# Shaping a minibinder's interface with Mini-ribonuclease 3

The target, Mini-ribonuclease 3 from Eubacteriales: MVKELLENMVNGGEVKTEKEVKMMAPLTLAYMGDAVFEAFIRNYLILTGNVSVKELHKNAIRYVKAKAQAEIIHELEKELTQEEWGVVKKGRNQKSASPPKNADLIDYKYATGFETLLGYLFYTGKTDRLMEIMKKSVDIINSN

The starting minibinder, 66 residues long: QSNAFNSLFRIYLSLIFIFLSLIDEYLEQGDDEKAEKVASAFKDFQKIFAEAFSEVREEEEEEEEQ

Predicted complex (target, then binder):
Amino acid sequence: MVKELLENMVNGGEVKTEKEVKMMAPLTLAYMGDAVFEAFIRNYLILTGNVSVKELHKNAIRYVKAKAQAEIIHELEKELTQEEWGVVKKGRNQKSASPPKNADLIDYKYATGFETLLGYLFYTGKTDRLMEIMKKSVDIINSN
Amino acid sequence: QSNAFNSLFRIYLSLIFIFLSLIDEYLEQGDDEKAEKVASAFKDFQKIFAEAFSEVREEEEEEEEQ
């Protein structure tokens, strides 16, 4: 499973065109964006050294919960291009079959938009922009 | 972004997932000591990737100047 995942990321890691990614379901993009952001946040917490690995999941929640992601995307809006904001809106406007019970619905929608943007940047190979957005996301939450 | 830089990033991300999965597995088994050892090893690997990213970036810049 781990070897297959690595091989699939290397072999299936070809950059998609923006046109191809825009044909993908926004919730599929959000699913990938969720995974990418979670990995980035946990890696950040490990590297900065102030959290034991036993507390890693608990400390990551501060950054990955729907309310935090909604705050992030609200603060980022003015720094996004018109195209990037359009991607956020597509994810935000998706109907959810299973909205979270413990999150405000508006926060959940904006969090989904944020994750859709991250998935979009990932699949289009806009890696520097993806990293920039995720680093700014950490700075936004840390300032709270 | 070049294909080399994007491929390196995706390899790096895959390794992050692998290490995080190992940490979680040891924590589930109650073996906090091994979980911390995996985290420490992962920190050491980070330096290798930082150098690799820099090298790929420098090679791309040199090619553009030629």
């Amino acid at each position: 499973m781990v070897k297959e995942l690595l091989e699939n990321m290397v072999n299936g890691g070809e950059v998609k065109t923006e046109k191809e990614v825009k044909m993908m379901a926004p919730l599929t993009l959000a699913y990938m964006g969720d995974a990418v952001f979670e990995a980035f946040i946990r890696n950040y917490l490990i590297l900065t050294g102030n959290v034991s690995v036993k507390e890693l999941h608990k400390n990551a929640i501060r950054y990955v919960k729907a309310k935090a992601q909604a705050e992030i995307i609200h603060e980022l809006e003015k720094e996004l291009t018109q195209e990037e904001w359009g991607v956020v809106k597509k994810g935000r406007n998706q109907k959810s079959a299973s909205p979270p019970k413990n999150a405000d619905l508006i926060d959940y929608k904006y969090a989904t938009g944020f994750e859709t943007l991250l998935g979009y940047l990932f699949y289009t190979g806009k890696t520097d922009r993806l990293m920039e957005i995720m680093k700014k996301s950490v700075d936004i939450i840390n300032s709270n | 972004q070049s294909n080399a830089f994007n491929s390196l990033f995706r390899i790096y991300l895959s390794l992050i997932f692998i290490f995080l999965s190992l940490i979680d597995e040891y924590l589930e088994q109650g073996d906090d000591e091994k979980a911390e050892k995996v985290a420490s090893a992962f920190k050491d690997f980070q330096k290798i990737f930082a150098e690799a990213f820099s090298e790929v970036r420098e090679e791309e810049e040199e090619e553009e100047e030629q």

The binder's first helix lays Phe9, Leu13, Ile16, Phe17 and Leu20 against a largely hydrophobic target surface that includes Val36, Ala39, Phe122, Leu130 and Met131. Nearby, binder Asn6 and Arg10 form hydrogen bonds to the target's backbone. The second helix meets target Asn43, Ile46, Leu47 and the loop carrying Val53 and Lys54.

All structures and binding outcomes here are computed predictions, with no affinity measurements behind them. Each design is made from the best design so far and compared with it.

## The hydrophobic face of helix 1

F9M+I23A+A35R+E36F is predicted to bind much worse than the starting design. Binder Phe9 originally rests among target Phe122, Thr127, Leu130 and Met131, while binder Ile23 and Glu36 meet target Val53, the glutamate through a hydrogen bond to its backbone. The mutant cannot be placed reliably on the target, perhaps because both ends of the interface are disturbed at once.

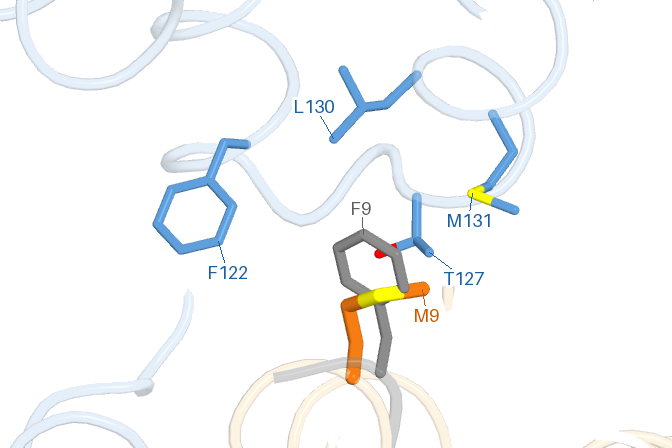
F9M overlaid on the earlier pose, with the old side chain in gray, the new one in orange, and target Phe122, Thr127, Leu130 and Met131 in blue. In every panel, a dashed line is a polar contact in that particular model; only those that persist from model to model count as bonds in the text.

With S14A+F17M, predicted affinity rises. Binder Ser14 only grazes target Leu6 and Met9, whereas Ala14 packs against target Leu5. Binder Met17 keeps the ring's contacts with target Ala35 and Ala39 and also reaches Leu5. A small, helix-favoring alanine and a flexible methionine plausibly suit this nonpolar patch, though their contributions cannot be separated. Both mutations are carried forward.

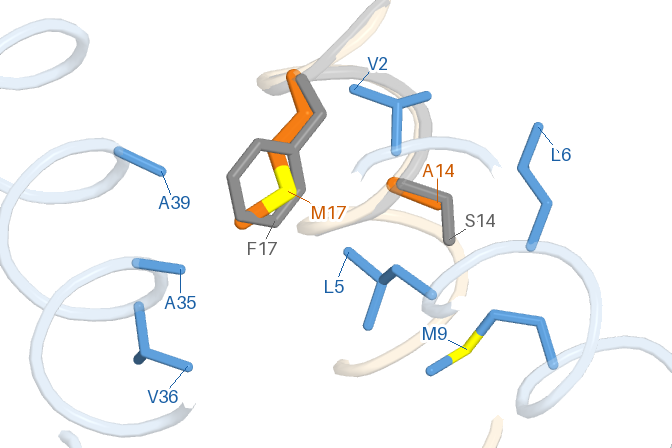
S14A+F17M beside target Leu5, Leu6, Met9, Ala35 and Ala39.

F9Y+I16L+D32E+A35Y underperforms badly in silico and yields no dependable pose. The tyrosine at binder position 9 would bring a hydroxyl toward target Leu130 and Met131, where burying a polar group could be costly. However, the design also alters binder Ile16, which lies against target Ala39 and Asn43, and Asp32, the salt-bridge partner of target Lys54.

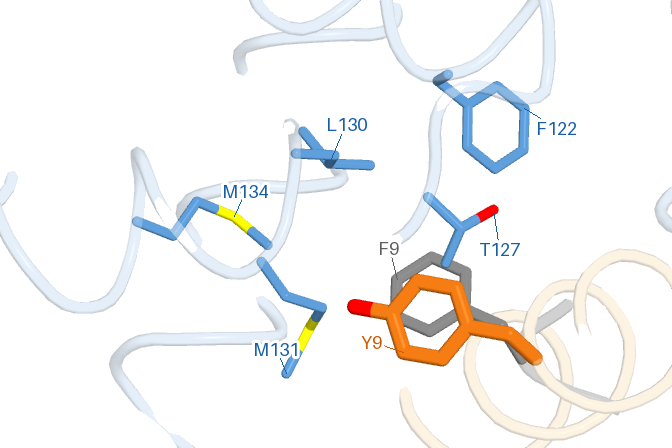
F9Y among target Phe122, Thr127, Leu130, Met131 and Met134.

Predicted binding is greatly reduced by S7V+F9P. Binder Pro9 still touches target Thr127 but gives up Phe122, Leu130 and Met131, and binder Val7 loses the serine's hydrogen bond to the backbone of target Gly12. Binder Gln1 also loses its hydrogen bonding to target Asp128. Proline lacks the amide hydrogen a helix relies on, so it may distort the backbone as well as leave the patch underfilled.

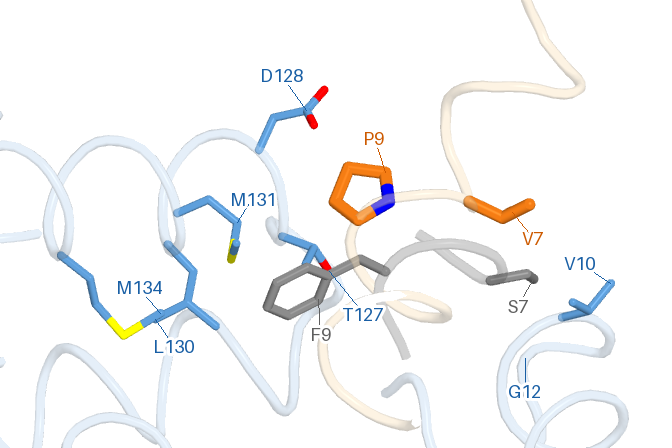
S7V+F9P near target Gly12, Thr127, Leu130 and Met131.

R10Q+L13F+M17F+Y26F is predicted to bind worse. The new rings do find partners: binder Phe13 reaches target Phe40 and Met134, and binder Phe17 adds target Met1, Val2 and Val36. But binder Gln10 loses the arginine's hydrogen bonds to the backbone of target Glu14 and Phe122, and binder Asn6 lets go of target Gly125. Extra hydrophobic contact apparently does not make up for these polar anchors.

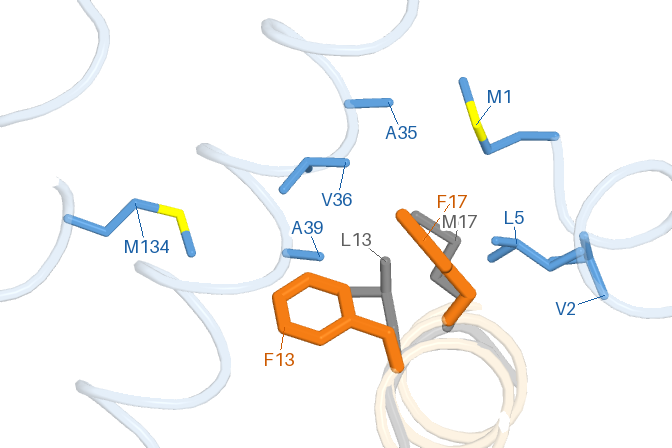
L13F+M17F with target Met1, Val2, Leu5, Val36, Ala39 and Met134.

## Polar contacts and their neighbors

R10K+L27Q makes predicted affinity fall steeply, and the complex has no trustworthy pose. Lysine keeps the charge of binder Arg10 but lacks its flat guanidinium group, which can donate hydrogen bonds to separate backbone carbonyls. At the other end of the helix, glutamine replaces binder Leu27, which leans on target Val53 and Lys54. Either change could be responsible.

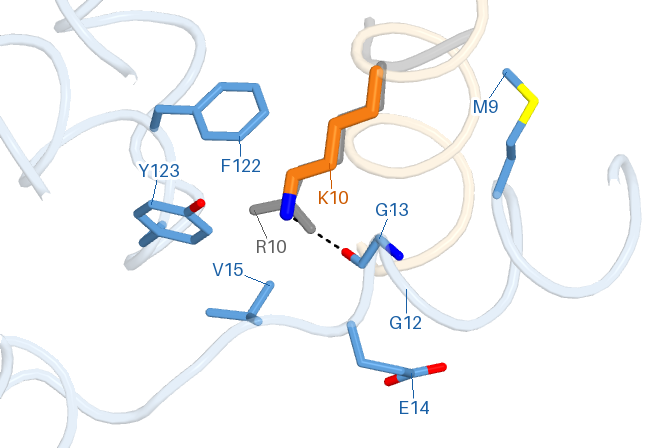
R10K near target Gly13, Glu14, Val15 and Phe122.

S7N+Q46T underperforms in silico. Binder Asn7 merely brushes target Gly12 and Gly13, without the serine's backbone hydrogen bond. Binder Thr46 stays against target Leu47 but no longer bonds to target Asn43. New packing by binder Phe42 and Lys43 on target Ile46 seems not to compensate, and threonine, branched at its beta carbon, may also sit less comfortably in a helix.

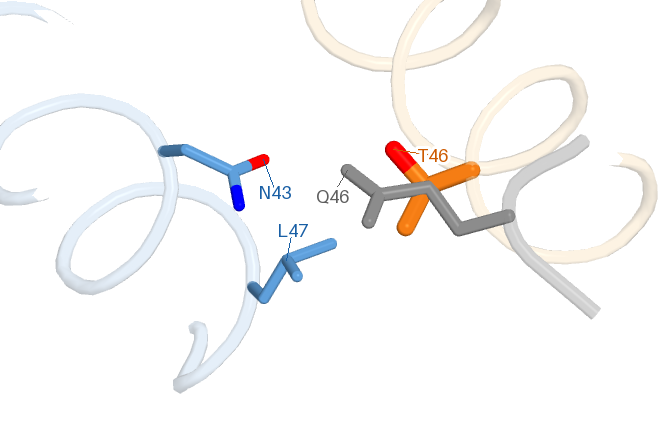
Q46T beside target Asn43 and Leu47.

For N6L+L20Q, predicted binding is sharply reduced. Binder Asn6 forms hydrogen bonds to target Thr127 and the backbone of Gly125, which a leucine side chain cannot do. Binder Leu20 lies against target Ala39 and Arg42, where glutamine would offer less nonpolar surface. No reliable pose emerges, so these mismatches are inferred from the contacts of the best design so far.

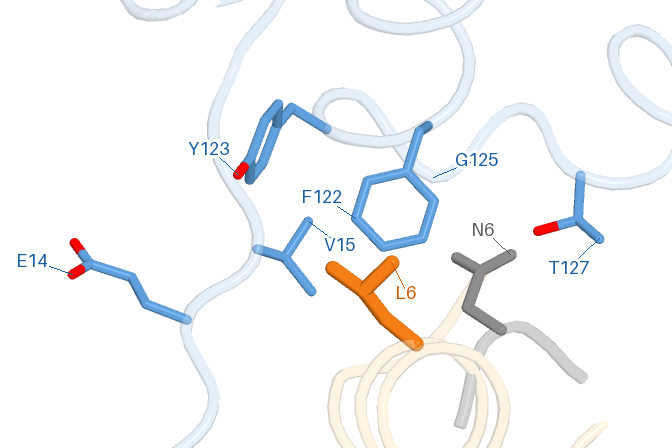
N6L near target Val15, Phe122, Gly125 and Thr127.

## The N-terminus and the surface around target Ile46

Q1S+F42V+E55A is predicted to bind better and becomes the best design so far. Binder Phe42 hardly reaches target Asn43, whereas the smaller Val42 settles against target Ile46, as does binder Lys43. Binder Ser1 lacks the glutamine's steady contacts with target Thr127 and Asp128, and position 55 has no lasting contact either way. Binder Gln46 also loses its hydrogen bond to target Asn43. A closer fit of helix 2 may help, but the contacts explain the gain only partly.

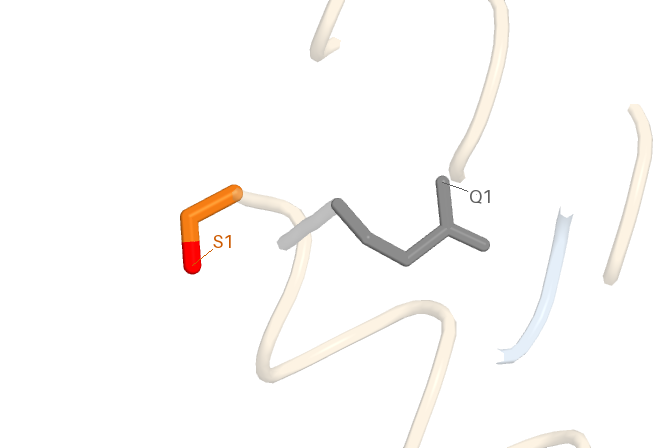
Q1S with the earlier binder overlaid on the new pose, and no target residue near enough to be drawn.

Predicted affinity falls a long way with L20W+V42S, leaving no credible placement for the binder. Tryptophan may be too bulky for the space binder Leu20 occupies beside target Ala39 and Arg42. Serine, meanwhile, removes the nonpolar side chain that binder Val42 presents to target Ile46.

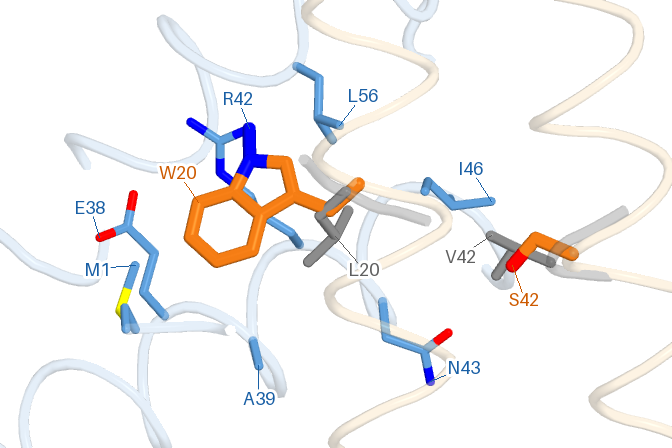
L20W+V42S beside target Ala39, Arg42, Asn43 and Ile46.

## The early turns of helix 1 and the target's loops

R10F+L27A+E36G+Q46I is predicted to bind far worse. The mutant's pose is uncertain, but the old contacts suggest several costs. Phenylalanine cannot reproduce the hydrogen bonds from binder Arg10 to the backbone of target Glu14 and Phe122. Trimming binder Leu27 and Glu36 strips away side chains that hold the target's Val53 loop, and glycine may loosen helix 2.

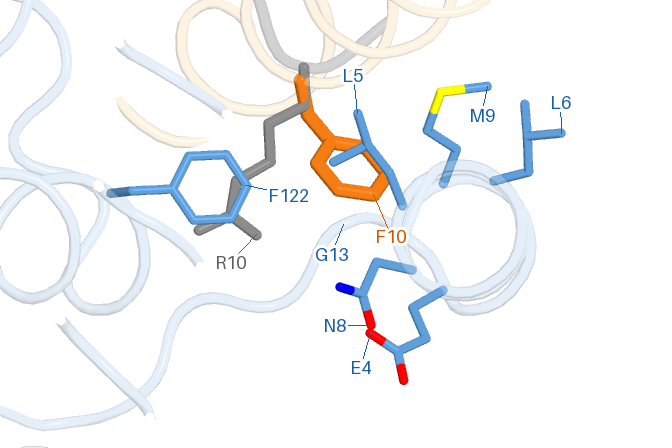
R10F overlaid on the earlier pose, near target Leu5, Asn8, Met9, Gly13 and Phe122.

With R10A+Q46V, predicted binding is reduced. Binder Ala10 makes no lasting contact, so the links to target Glu14 and Phe122 disappear, while binder Val46 preserves the packing against target Leu47. The missing arginine is the more visible cause, although a beta-branched valine in helix 2 could contribute.

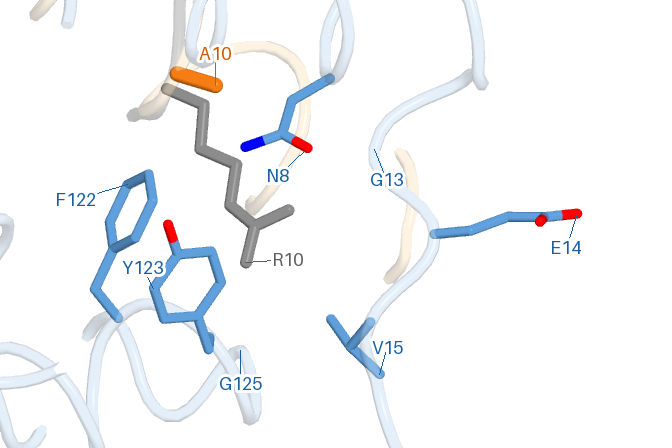
R10A near target Asn8, Gly13, Glu14 and Phe122.

N3P+I11F outperforms the best design so far in silico, and both mutations are kept. Binder Phe11 packs against target Met9 as the isoleucine does, and aromatic rings often pair well with methionine. Binder Pro3 lightly touches target Gly12 and Gly13 from the start of helix 1, where proline is much easier to accommodate than farther in. Binder Arg10 gains a hydrogen bond to target Asn8, and binder Ser1 gains one to the backbone of target Thr127, suggesting that this end sits more snugly.

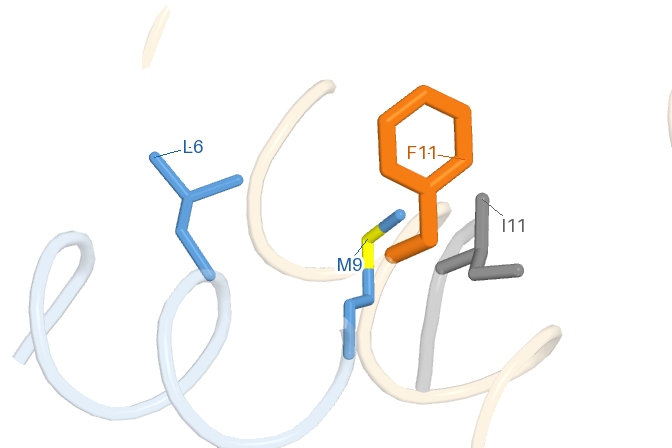
I11F beside target Leu6 and Met9.

S1Q+R10H+L20D+S40D underperforms by a wide margin in silico. Binder His10 still touches target Asn8 and Phe122 but makes none of the arginine's hydrogen bonds, and binder Asn6 loses target Gly125. Binder Asp20 does form a salt bridge with target Arg42, while giving up the leucine's contact with target Ala39. An added ion pair need not repay the cost of removing water from a charge and losing other contacts.

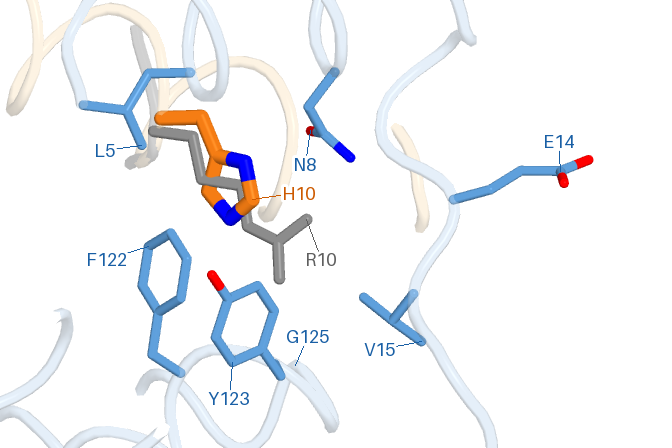
R10H near target Leu5, Asn8, Glu14 and Phe122.

N6E+Y12L+R57Y brings a large fall in predicted affinity, with no convincing pose. Each mutation replaces a polar partner: binder Asn6 bonds to target Gly125 and Thr127, binder Tyr12 to target Asn43, and binder Arg57 pairs with target Asp128. Glutamate cannot normally donate a hydrogen bond as asparagine does, leucine has no hydroxyl, and tyrosine has no positive charge, so all may contribute.

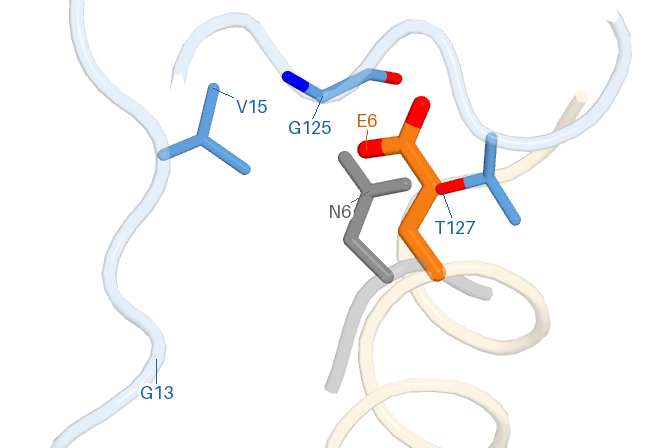
N6E among target Gly13, Val15, Gly125 and Thr127.

## The rim of the site and the surface around target Asn43

Predicted binding is essentially unchanged by S7A+I18L, and the pair is not adopted. Binder Ala7 loses the serine's hydrogen bond, here to the backbone of target Gly13, and binder Leu18 lacks the isoleucine's steady contact with target Val2. These peripheral contacts appear to contribute little.

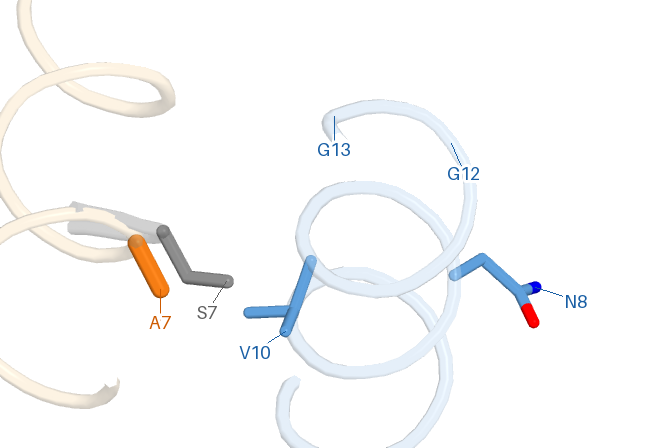
S7A near target Asn8, Val10, Gly12 and Gly13.

With L15G+I18L+Q46N+E61A, predicted binding is improved, and all four mutations are carried forward. Binder Asn46, shorter than glutamine by a methylene, restores the hydrogen bond to target Asn43 while staying against target Leu47. Binder Leu18 touches target Val2 this time, and binder Leu13 picks up target Phe122. Binder positions 15 and 61 have no stable target contact before or after. The asparagine is an appealing explanation, but no design tests it alone.

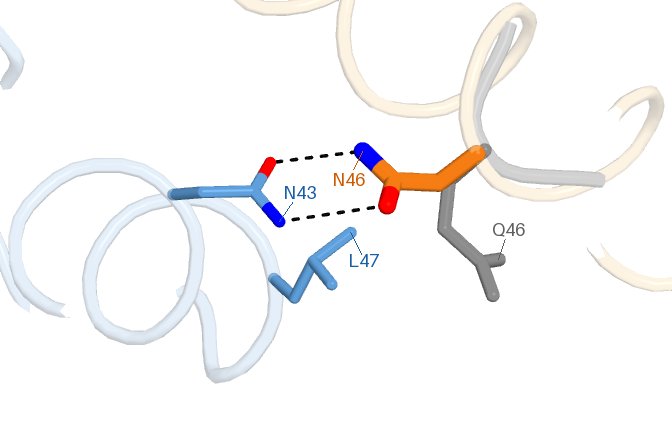
Q46N beside target Asn43 and Leu47.

Y12M+K43A is predicted to bind worse. Binder Met12 loses the tyrosine's hydrogen bond to target Asn43. Binder Lys43 lies across target Ile46 and Leu47, whereas Ala43 only skims Leu47. Both losses may matter, since the long carbon chain of a lysine can provide hydrophobic packing despite its charged tip.

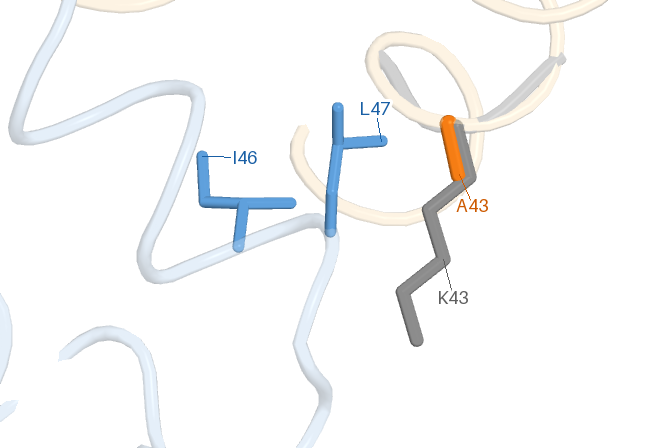
K43A beside target Ile46 and Leu47.

S7A+S21K+K34G+E59A leaves predicted binding about the same, so the best design so far stands. Binder position 7 has only glancing contact with the target's Gly13 loop as either serine or alanine. Binder positions 21, 34 and 59 make no persistent contact in either design, which fits the neutral result.

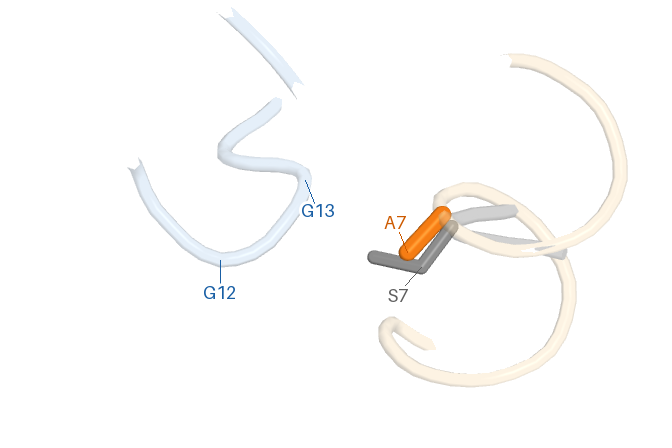
S7A next to target Gly12 and Gly13.

## The interface as a whole

The best design overall: SSPAFNSLFRFYLAGIMLFLSLIDEYLEQGDDEKAEKVASAVKDFNKIFAEAFSAVREEEAEEEEQ

It carries Q1S+N3P+I11F+S14A+L15G+F17M+I18L+F42V+Q46N+E55A+E61A. It is predicted to bind much better than the starting design, and its interface is modeled with confidence.

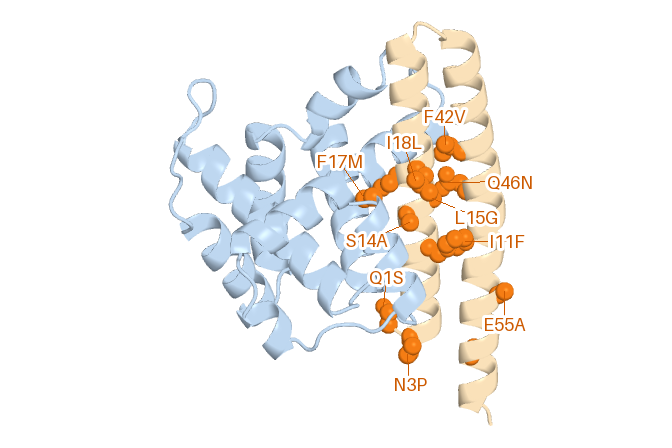
The final complex, with the target in pale blue, the binder in pale orange, and side chains that differ from the start as orange spheres.

The predictions favor a helix with a closely fitted hydrophobic face. Binder Phe9 covers target Leu130 and Met131, binder Leu13 meets target Val36 and Phe122, and binder Leu20 lies on target Ala39 and Arg42. Toward the target's N-terminal helix, the favored binder residues are an aromatic Phe11, a small Ala14 and a flexible Met17. On helix 2, compact Val42 and long Lys43 together cover target Ile46 and Leu47.

Around that face, the predictions favor specific polar partners. Binder Asn6 bonds to target Gly125 and Thr127, binder Arg10 to the backbone of target Glu14 and Phe122, and binder Tyr12 and Asn46 to target Asn43. Binder Leu27 and Glu36 hold the target's Val53 loop, while binder Asp24, Asp32 and Arg57 pair with target Arg42, Lys54 and Asp128, respectively.

Because mutations always come in groups, advice about any single position is an inference. Every design that replaces binder Asn6, Phe9, Arg10, Tyr12 or Leu20 is predicted to bind worse, even with substitutes as similar as tyrosine for phenylalanine or lysine for arginine. The same holds for those that replace binder Leu27 or Glu36 or put a beta-branched residue at position 46. The predictions favor leaving these anchors intact, avoiding bulk or polarity at binder position 20, and refining the size and shape of the side chains around them.